Target, a stress protein from Lachnospiraceae: MLKHIVMWNIKKEVKDVEKVKREAKEAIEGLYGKVPAIQKITFVTETLPSSNMDVAVIAEVKDEEALKAYATHPLHVEAGEKFIRPFMENRSCIDFFY

Starting nanobody, numbered sequentially along the chain: QVQLQESGGGLVQAGGSLRLSCAVSGSISSINIMDWYRQAPGKQRELVASLILGGLTYYADSVKGRFTITRDNAKNTVYLQMNSLKPEDTAVYYCHAIKFLDEDYEDYEKYWGQGTQVTVSS

Backbone model:
């Protein structure tokens, strides 16, 4: 199994941070069952004070081929364009087998 | 530059069939995803079908089993075969393409056709 973790900060100019978090969570977690490559997906919006990142996606896929299918799926691209890219910055990513 | 031109739309009776074509000018081999979207009057544009790199397909639930997306590399053309058409399928259908520019799929270009009208009468 492969774990794909991406973290962001929310852009400082965002006015309604709670709306952005809620809508991103709904859109990203909603890919489950629609994007076949997704084994599990969680969008983290509630963090502890020790965190320096605001939000994260934690996705589990079978392998690197499944990761490519996930990343390039048109529903995933659309969700990123509508709910992530306009509001998020400082993207950091880690992919690993477990 | 990639340009997309749809054709094959028209008026058809419910239960009928149409095949939409999307001619690609430029290199179709550099395109990673080819899609069909549709927009009905008063509704948001929705994804109908995708042909993803590696031969995987996606279909919206509303068209699954009735629509088929295919690609002919020799003709630089993508097709949408639409069978068992319903009045609810009435929309402008758009060809769409995505070219990924990097290996982590974070950078890409999108291309849209002008659309072709499909009208399904009862």
């Amino acid at each position: 199994m492969l774990k794909h973790i991406v973290m962001w900060n929310i852009k400082k100019e965002v006015k309604d941070v709670e709306k952005v978090k809620r809508e991103a969570k709904e859109a990203i977690e909603g890919l489950y069952g629609k994007v076949p490559a997704i084994q599990k997906i969680t969008f983290v919006t509630e963090t502890l004070p020790s965190s320096n990142m605001d939000v994260a996606v934690i996705a589990e896929v079978k392998d690197e081929e499944a990761l490519k299918a996930y990343a390039t799926h048109p529903l995933h691209v659309e969700a990123g364009e509508k709910f992530i890219r306009p509001f998020m910055e400082n993207r950091s990513c880690i992919d690993f087998f477990y | 530059q990639v340009q997309l031109q749809e054709s094959g739309g028209g008026l058809v009776q419910a239960g009928g069939s149409l095949r939409l074509s999307c001619a690609v000018s430029g290199s179709i081999s550099s395109i990673n995803i080819m899609d069909w979207y549709r927009q009905a009057p008063g509704k948001q544009r929705e994804l109908v079908a995708s042909l993803i790199l590696g031969g995987l397909t996606y279909y919206a639930d509303s068209v699954k089993g009735r629509f088929t997306i295919t690609r002919d590399n020799a003709k630089n053309t993508v097709y949408l075969q639409m069978n068992s058409l319903k009045p609810e399928d009435t929309a402008v259908y758009y060809c769409h393409a995505i070219k990924f520019l990097d290996e982590d799929y974070e950078d890409y270009e999108k291309y849209w056709g002008q659309g072709t009208q499909v009208t399904v009468s009862s």

All structures here, and every reported gain or loss in binding, are computational estimates rather than measurements.

## Step 1: E106Q and Y108A

In the nanobody's CDR3, E106 forms salt bridges with target R85 and R91, while Y108 packs against target V77 and hydrogen-bonds to E81. Do E106Q and Y108A bring about stronger predicted binding?

Result: No, predicted binding weakens, and no reliable pose emerges. Glutamine lacks the charge and alanine lacks the ring and hydroxyl, so either loss could be responsible.

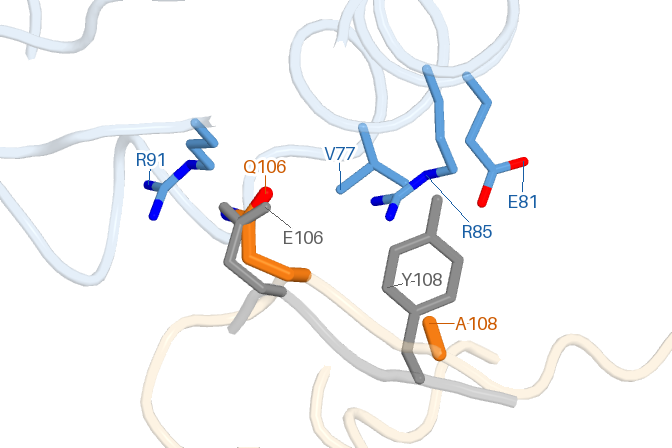
E106Q and Y108A near target V77, E81, R85 and R91, with old side chains in gray, new ones in orange and target residues in blue. Dashes in these pictures mark polar contacts in a single prediction; the text follows the consensus of the predictions, so the two can differ.

## Step 2: I98P and F100Y

Also in CDR3, I98 grazes target V77, and F100 rests against target T72 and V77. Is predicted binding better after I98P and F100Y, or not?

Result: Not better; it is worse, and the placement is uncertain. Proline may distort the loop, or tyrosine's hydroxyl may fit poorly in a largely nonpolar spot.

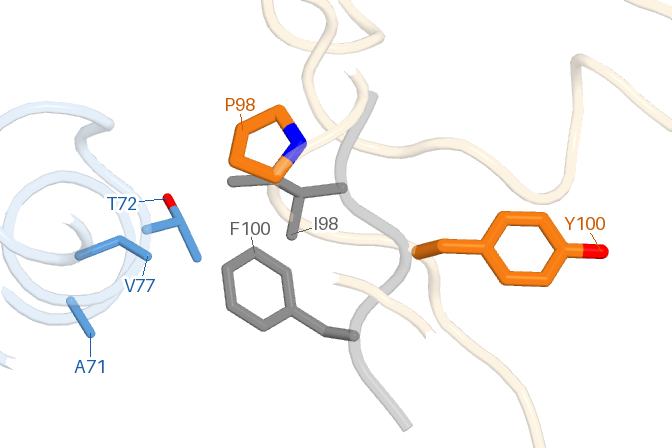
I98P and F100Y, laid onto the earlier design's pose, near target A71, T72 and V77.

## Step 3: Y105H

The CDR3 ring of Y105 lies against K68, A71 and T72 on a target helix. Can you say whether the nanobody is expected to attach better after Y105H?

Result: No, it is expected to attach less well, with no dependable pose. The smaller, more polar histidine probably covers this patch less effectively.

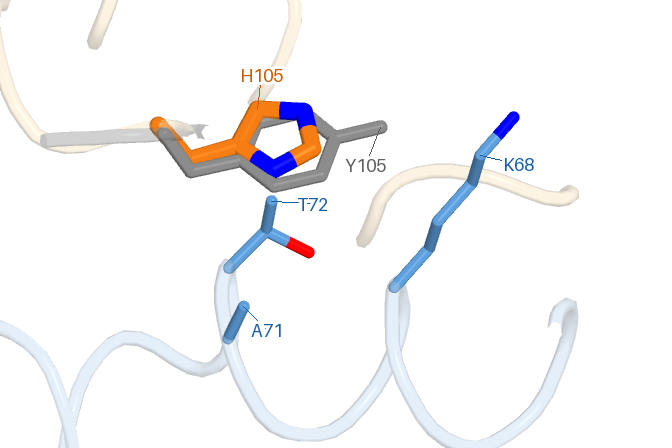
Y105H beside target K68, A71 and T72.

## Step 4: N32D

N32, in CDR1, has no consistent contact with the target. Does N32D raise, lower or preserve predicted binding?

Result: It raises it, and this variant becomes the working design. D32 makes no steady contact either, so contacts do not explain the gain. The negative charge might act at a distance or influence the loop's shape.

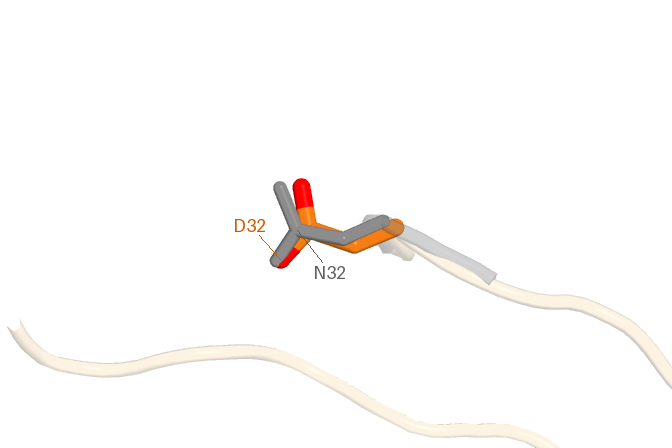
N32D, with no target residue close enough to be drawn.

## Step 5: Y105N

Y105 in the working design still covers target K68, A71 and T72. Does Y105N strengthen predicted binding?

Result: No, it weakens greatly, and the nanobody cannot be placed with confidence. As with histidine, the likely problem is that a smaller polar side chain cannot replace tyrosine's broad packing surface.

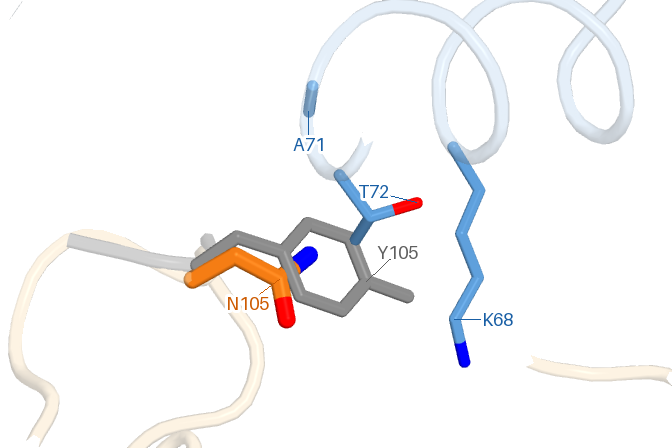
Y105N beside target K68, A71 and T72.

## Step 6: I52S and Y108I

I52, in CDR2, packs against target H73 and P74. Y108 now touches target V77, E81 and R85, hydrogen-bonding to E81. Is modelled binding better after I52S and Y108I, or not?

Result: It is worse. S52 has no stable contact, and I108 keeps only the packing against E81. Elsewhere, nanobody Y58 gains contact with target P74, while nanobody L53 loses target T72. Reduced packing at either mutated position could explain the decline.

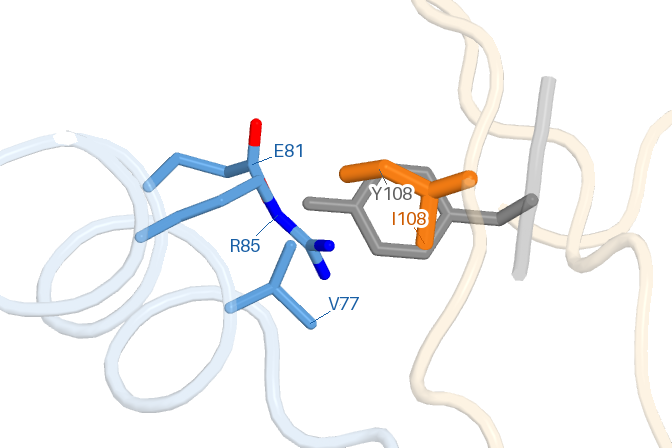
Y108I near target V77, E81 and R85.

## Step 7: D35E and Y108W

D35, at the end of CDR1, brushes target P74, and Y108 spans target V77, E81 and R85. Would you expect the nanobody to attach better after D35E and Y108W?

Result: No, it is predicted to attach far less well, without a trustworthy pose. Both side chains grow and may crowd the interface, and tryptophan also gives up the hydroxyl suited to target E81.

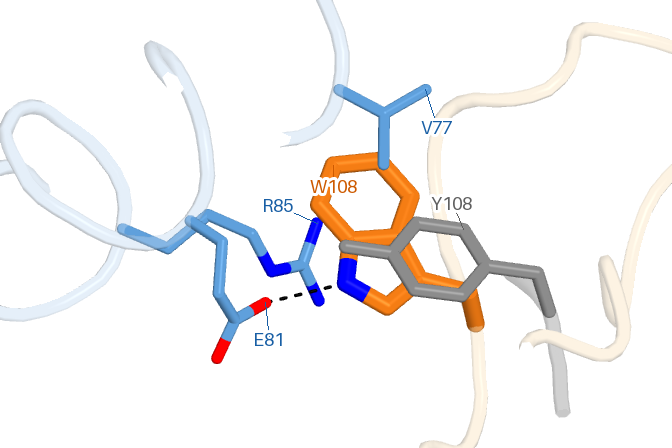
Y108W near target V77, E81 and R85.

## Step 8: I33M and Y108E

I33, in CDR1, leans on target T72, while Y108 donates its hydrogen bond to target E81. Do I33M and Y108E raise, lower or preserve predicted binding?

Result: They lower it sharply, leaving the pose unresolved. A glutamate beside target E81 would plausibly be repelled, although the longer methionine may contribute too.

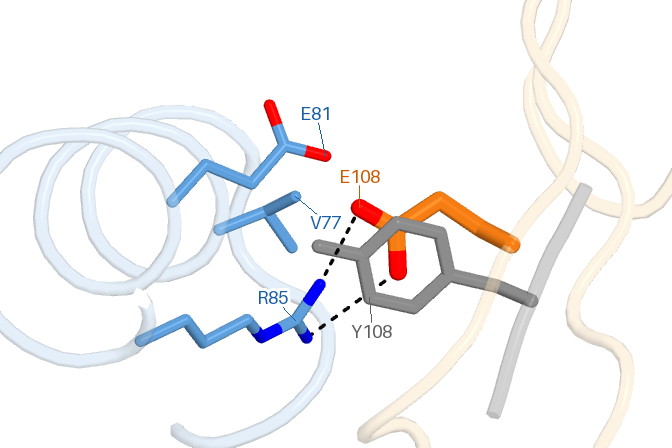
Y108E near target V77, E81 and R85.

## Step 9: D107Q and Y108H

D107, in CDR3, only skims target R85, whereas Y108 contacts target V77, E81 and R85. Do D107Q and Y108H produce stronger predicted binding?

Result: No, predicted binding weakens. Q107 still skims R85. H108 retains V77 and the hydrogen bond to E81 but no longer packs against R85. The shorter ring, or the loss of a negative charge near that arginine, may be the cause.

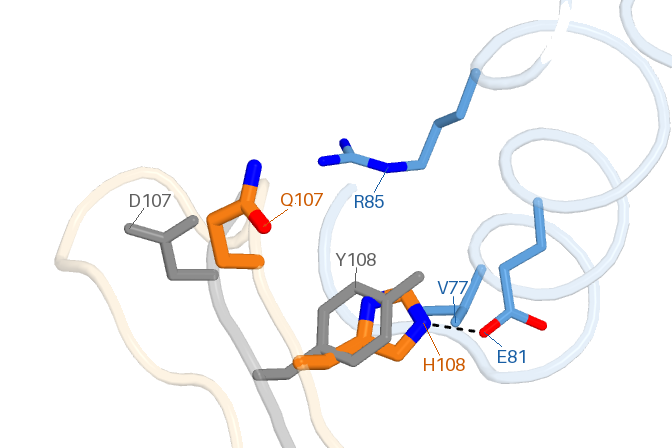
D107Q and Y108H near target V77, E81 and R85.

## Step 10: Y58I

Y58, in CDR2, sits against target H73 and L75. Is computed binding better after Y58I, or not?

Result: It is much worse, and no convincing pose is found. Isoleucine is hydrophobic too, which suggests that this site depends on tyrosine's reach or flat ring.

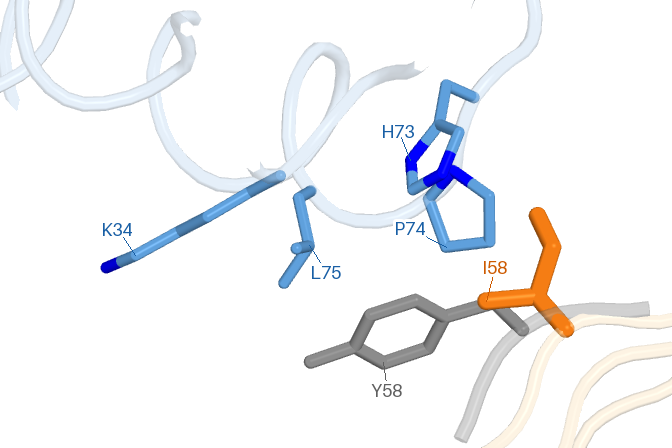
Y58I near target K34, H73, P74 and L75.

## Step 11: L56I

L56, also in CDR2, makes no lasting target contact. Can you tell whether the nanobody is predicted to attach better after L56I?

Result: No, it is predicted to attach less well. I56 just reaches target A69, which hardly explains the decline. Branching closer to the backbone may be awkward for the loop.

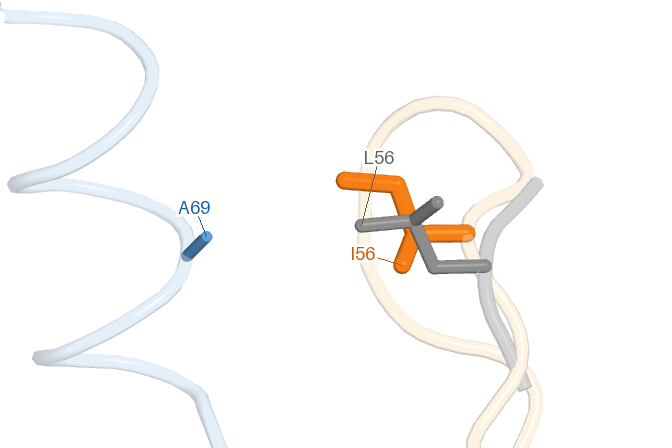
L56I near target A69.

## Step 12: I33V and L53N

I33 in CDR1 and L53 in CDR2 both press against target T72. Do I33V and L53N raise, lower or preserve predicted binding?

Result: They raise it greatly, and both join N32D in the working design. V33 packs against target P74, and N53 hydrogen-bonds to T72. An amide plausibly suits this partly polar spot, while valine fits against the proline ring, but their separate contributions are unknown.

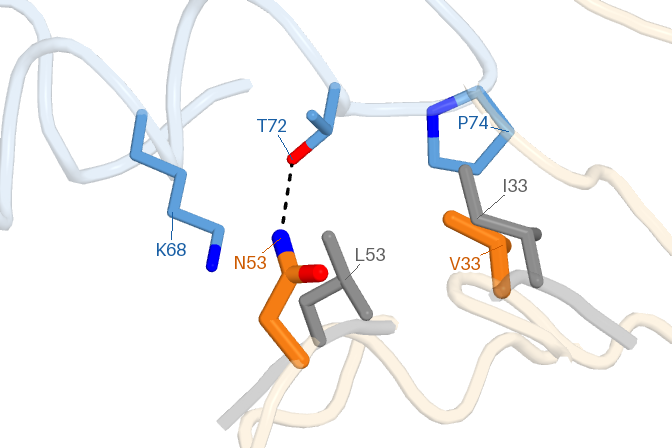
I33V and L53N near target K68, T72 and P74.

## Step 13: N53L and K110R

N53 hydrogen-bonds to target T72, and K110, in CDR3, forms a salt bridge with target E81. Do N53L and K110R lead to stronger predicted binding?

Result: No, it becomes much weaker. L53 packs against target K68 and T72, and R110 keeps the salt bridge. The lost hydrogen bond is a likely factor, though the bulkier arginine cannot be ruled out.

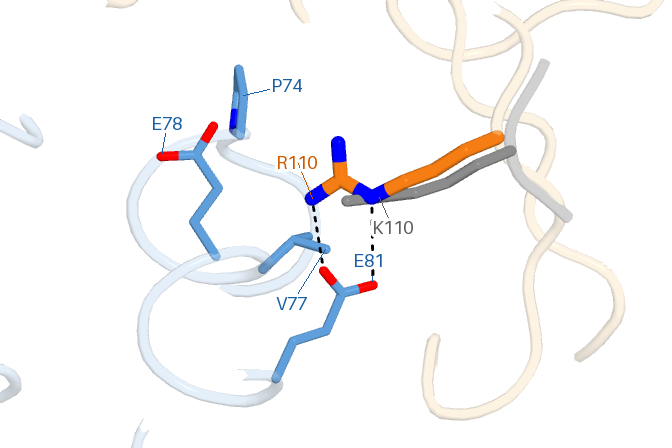
K110R near target P74, V77, E78 and E81.

## Step 14: Y105E and K110I

Y105 covers target K68, A71 and T72, while K110 pairs with target E81. Is predicted binding better after Y105E and K110I, or not?

Result: It is far worse, with no reliable placement. Glutamate removes the ring that also seems to matter in steps 3 and 5, and isoleucine cannot form a salt bridge. Either could account for the drop.

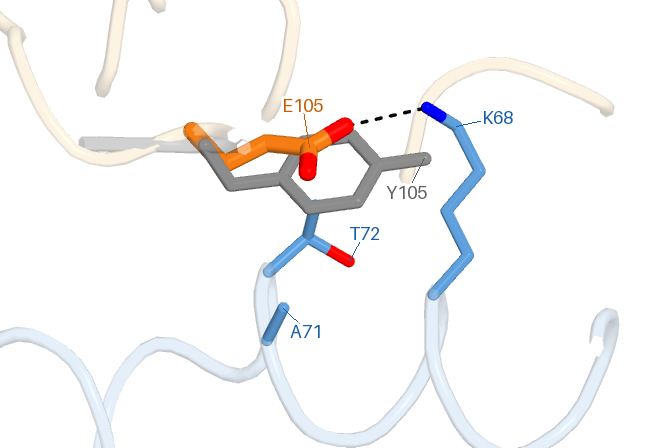
Y105E beside target K68, A71 and T72.

## Step 15: D104E and E106D

In CDR3, D104 lightly touches target R91. E106 forms salt bridges with target R85 and R91, plus a backbone hydrogen bond to R85. Would you expect better attachment after D104E and E106D?

Result: No, predicted attachment is much poorer. E104 loses its light contact, yet D106 keeps all of glutamate's interactions, and nanobody Y108 gains a hydrogen bond to R85. The contacts do not explain so large a loss.

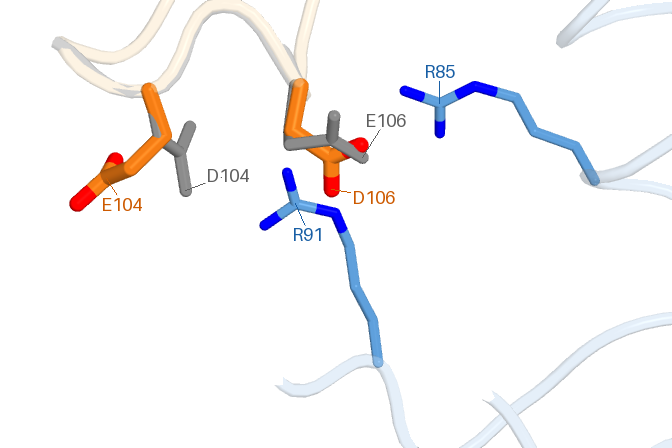
D104E and E106D near target R85 and R91.

## Step 16: N53L and D104T

N53 holds its hydrogen bond to target T72, and D104 grazes target R91. Do N53L and D104T raise, lower or preserve modelled binding?

Result: They lower it. L53 packs only against target K68, T104 has no steady contact, and nanobody framework residue Y37 stops packing against target E78. Together with step 13, this points toward asparagine at 53, although both steps include another mutation.

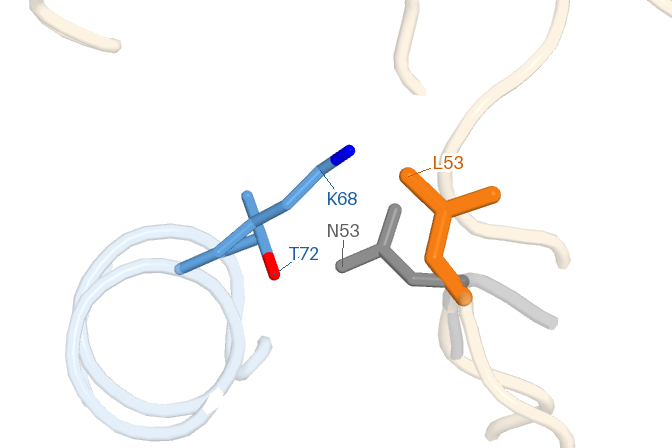
N53L near target K68 and T72.

## What this target wants from a binder

The best design comes from step 12 and carries N32D, I33V and L53N. It is predicted to bind far better than the starting nanobody, with moderate confidence in the modelled interface.

Final sequence: QVQLQESGGGLVQAGGSLRLSCAVSGSISSIDVMDWYRQAPGKQRELVASLINGGLTYYADSVKGRFTITRDNAKNTVYLQMNSLKPEDTAVYYCHAIKFLDEDYEDYEKYWGQGTQVTVSS

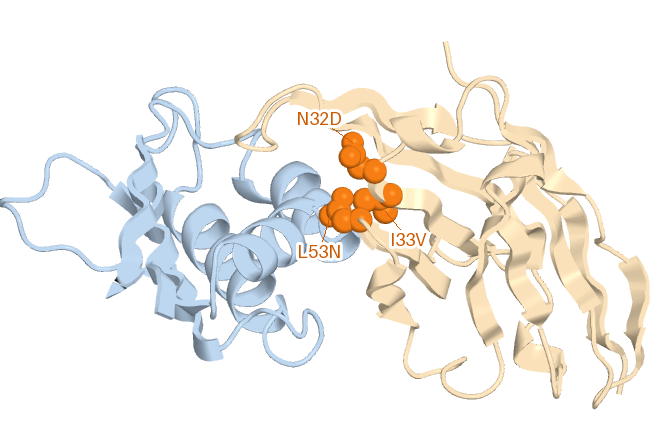
The final complex, with the target pale blue, the nanobody pale orange and side chains that differ from the start as orange spheres.

The predictions favor broad aromatic packing on a mostly helical target surface. The clearest cases are nanobody Y105 against target K68, A71 and T72, and nanobody Y58 against target H73 and L75, where every single replacement fares worse. Y108 also appears valuable for combining packing with a hydrogen bond to target E81, though it is never changed alone.

In the final model, nanobody V33, D35, L47, S50 and I52 surround target P74, while I98 and F100 cover target V77. Polar partners complete the interface: nanobody N53 for target T72, Y37 for target E78, acidic E106 for target R85 and R91, and basic K110 for target E81. Aspartate at nanobody position 32 is favored without any steady contact.

The predictions argue against shrinking the interface tyrosines and, less directly, against removing paired charges or placing an acid beside target E81. Even conservative mutations deserve caution, since L56I and the D104E and E106D pair both lower predicted binding.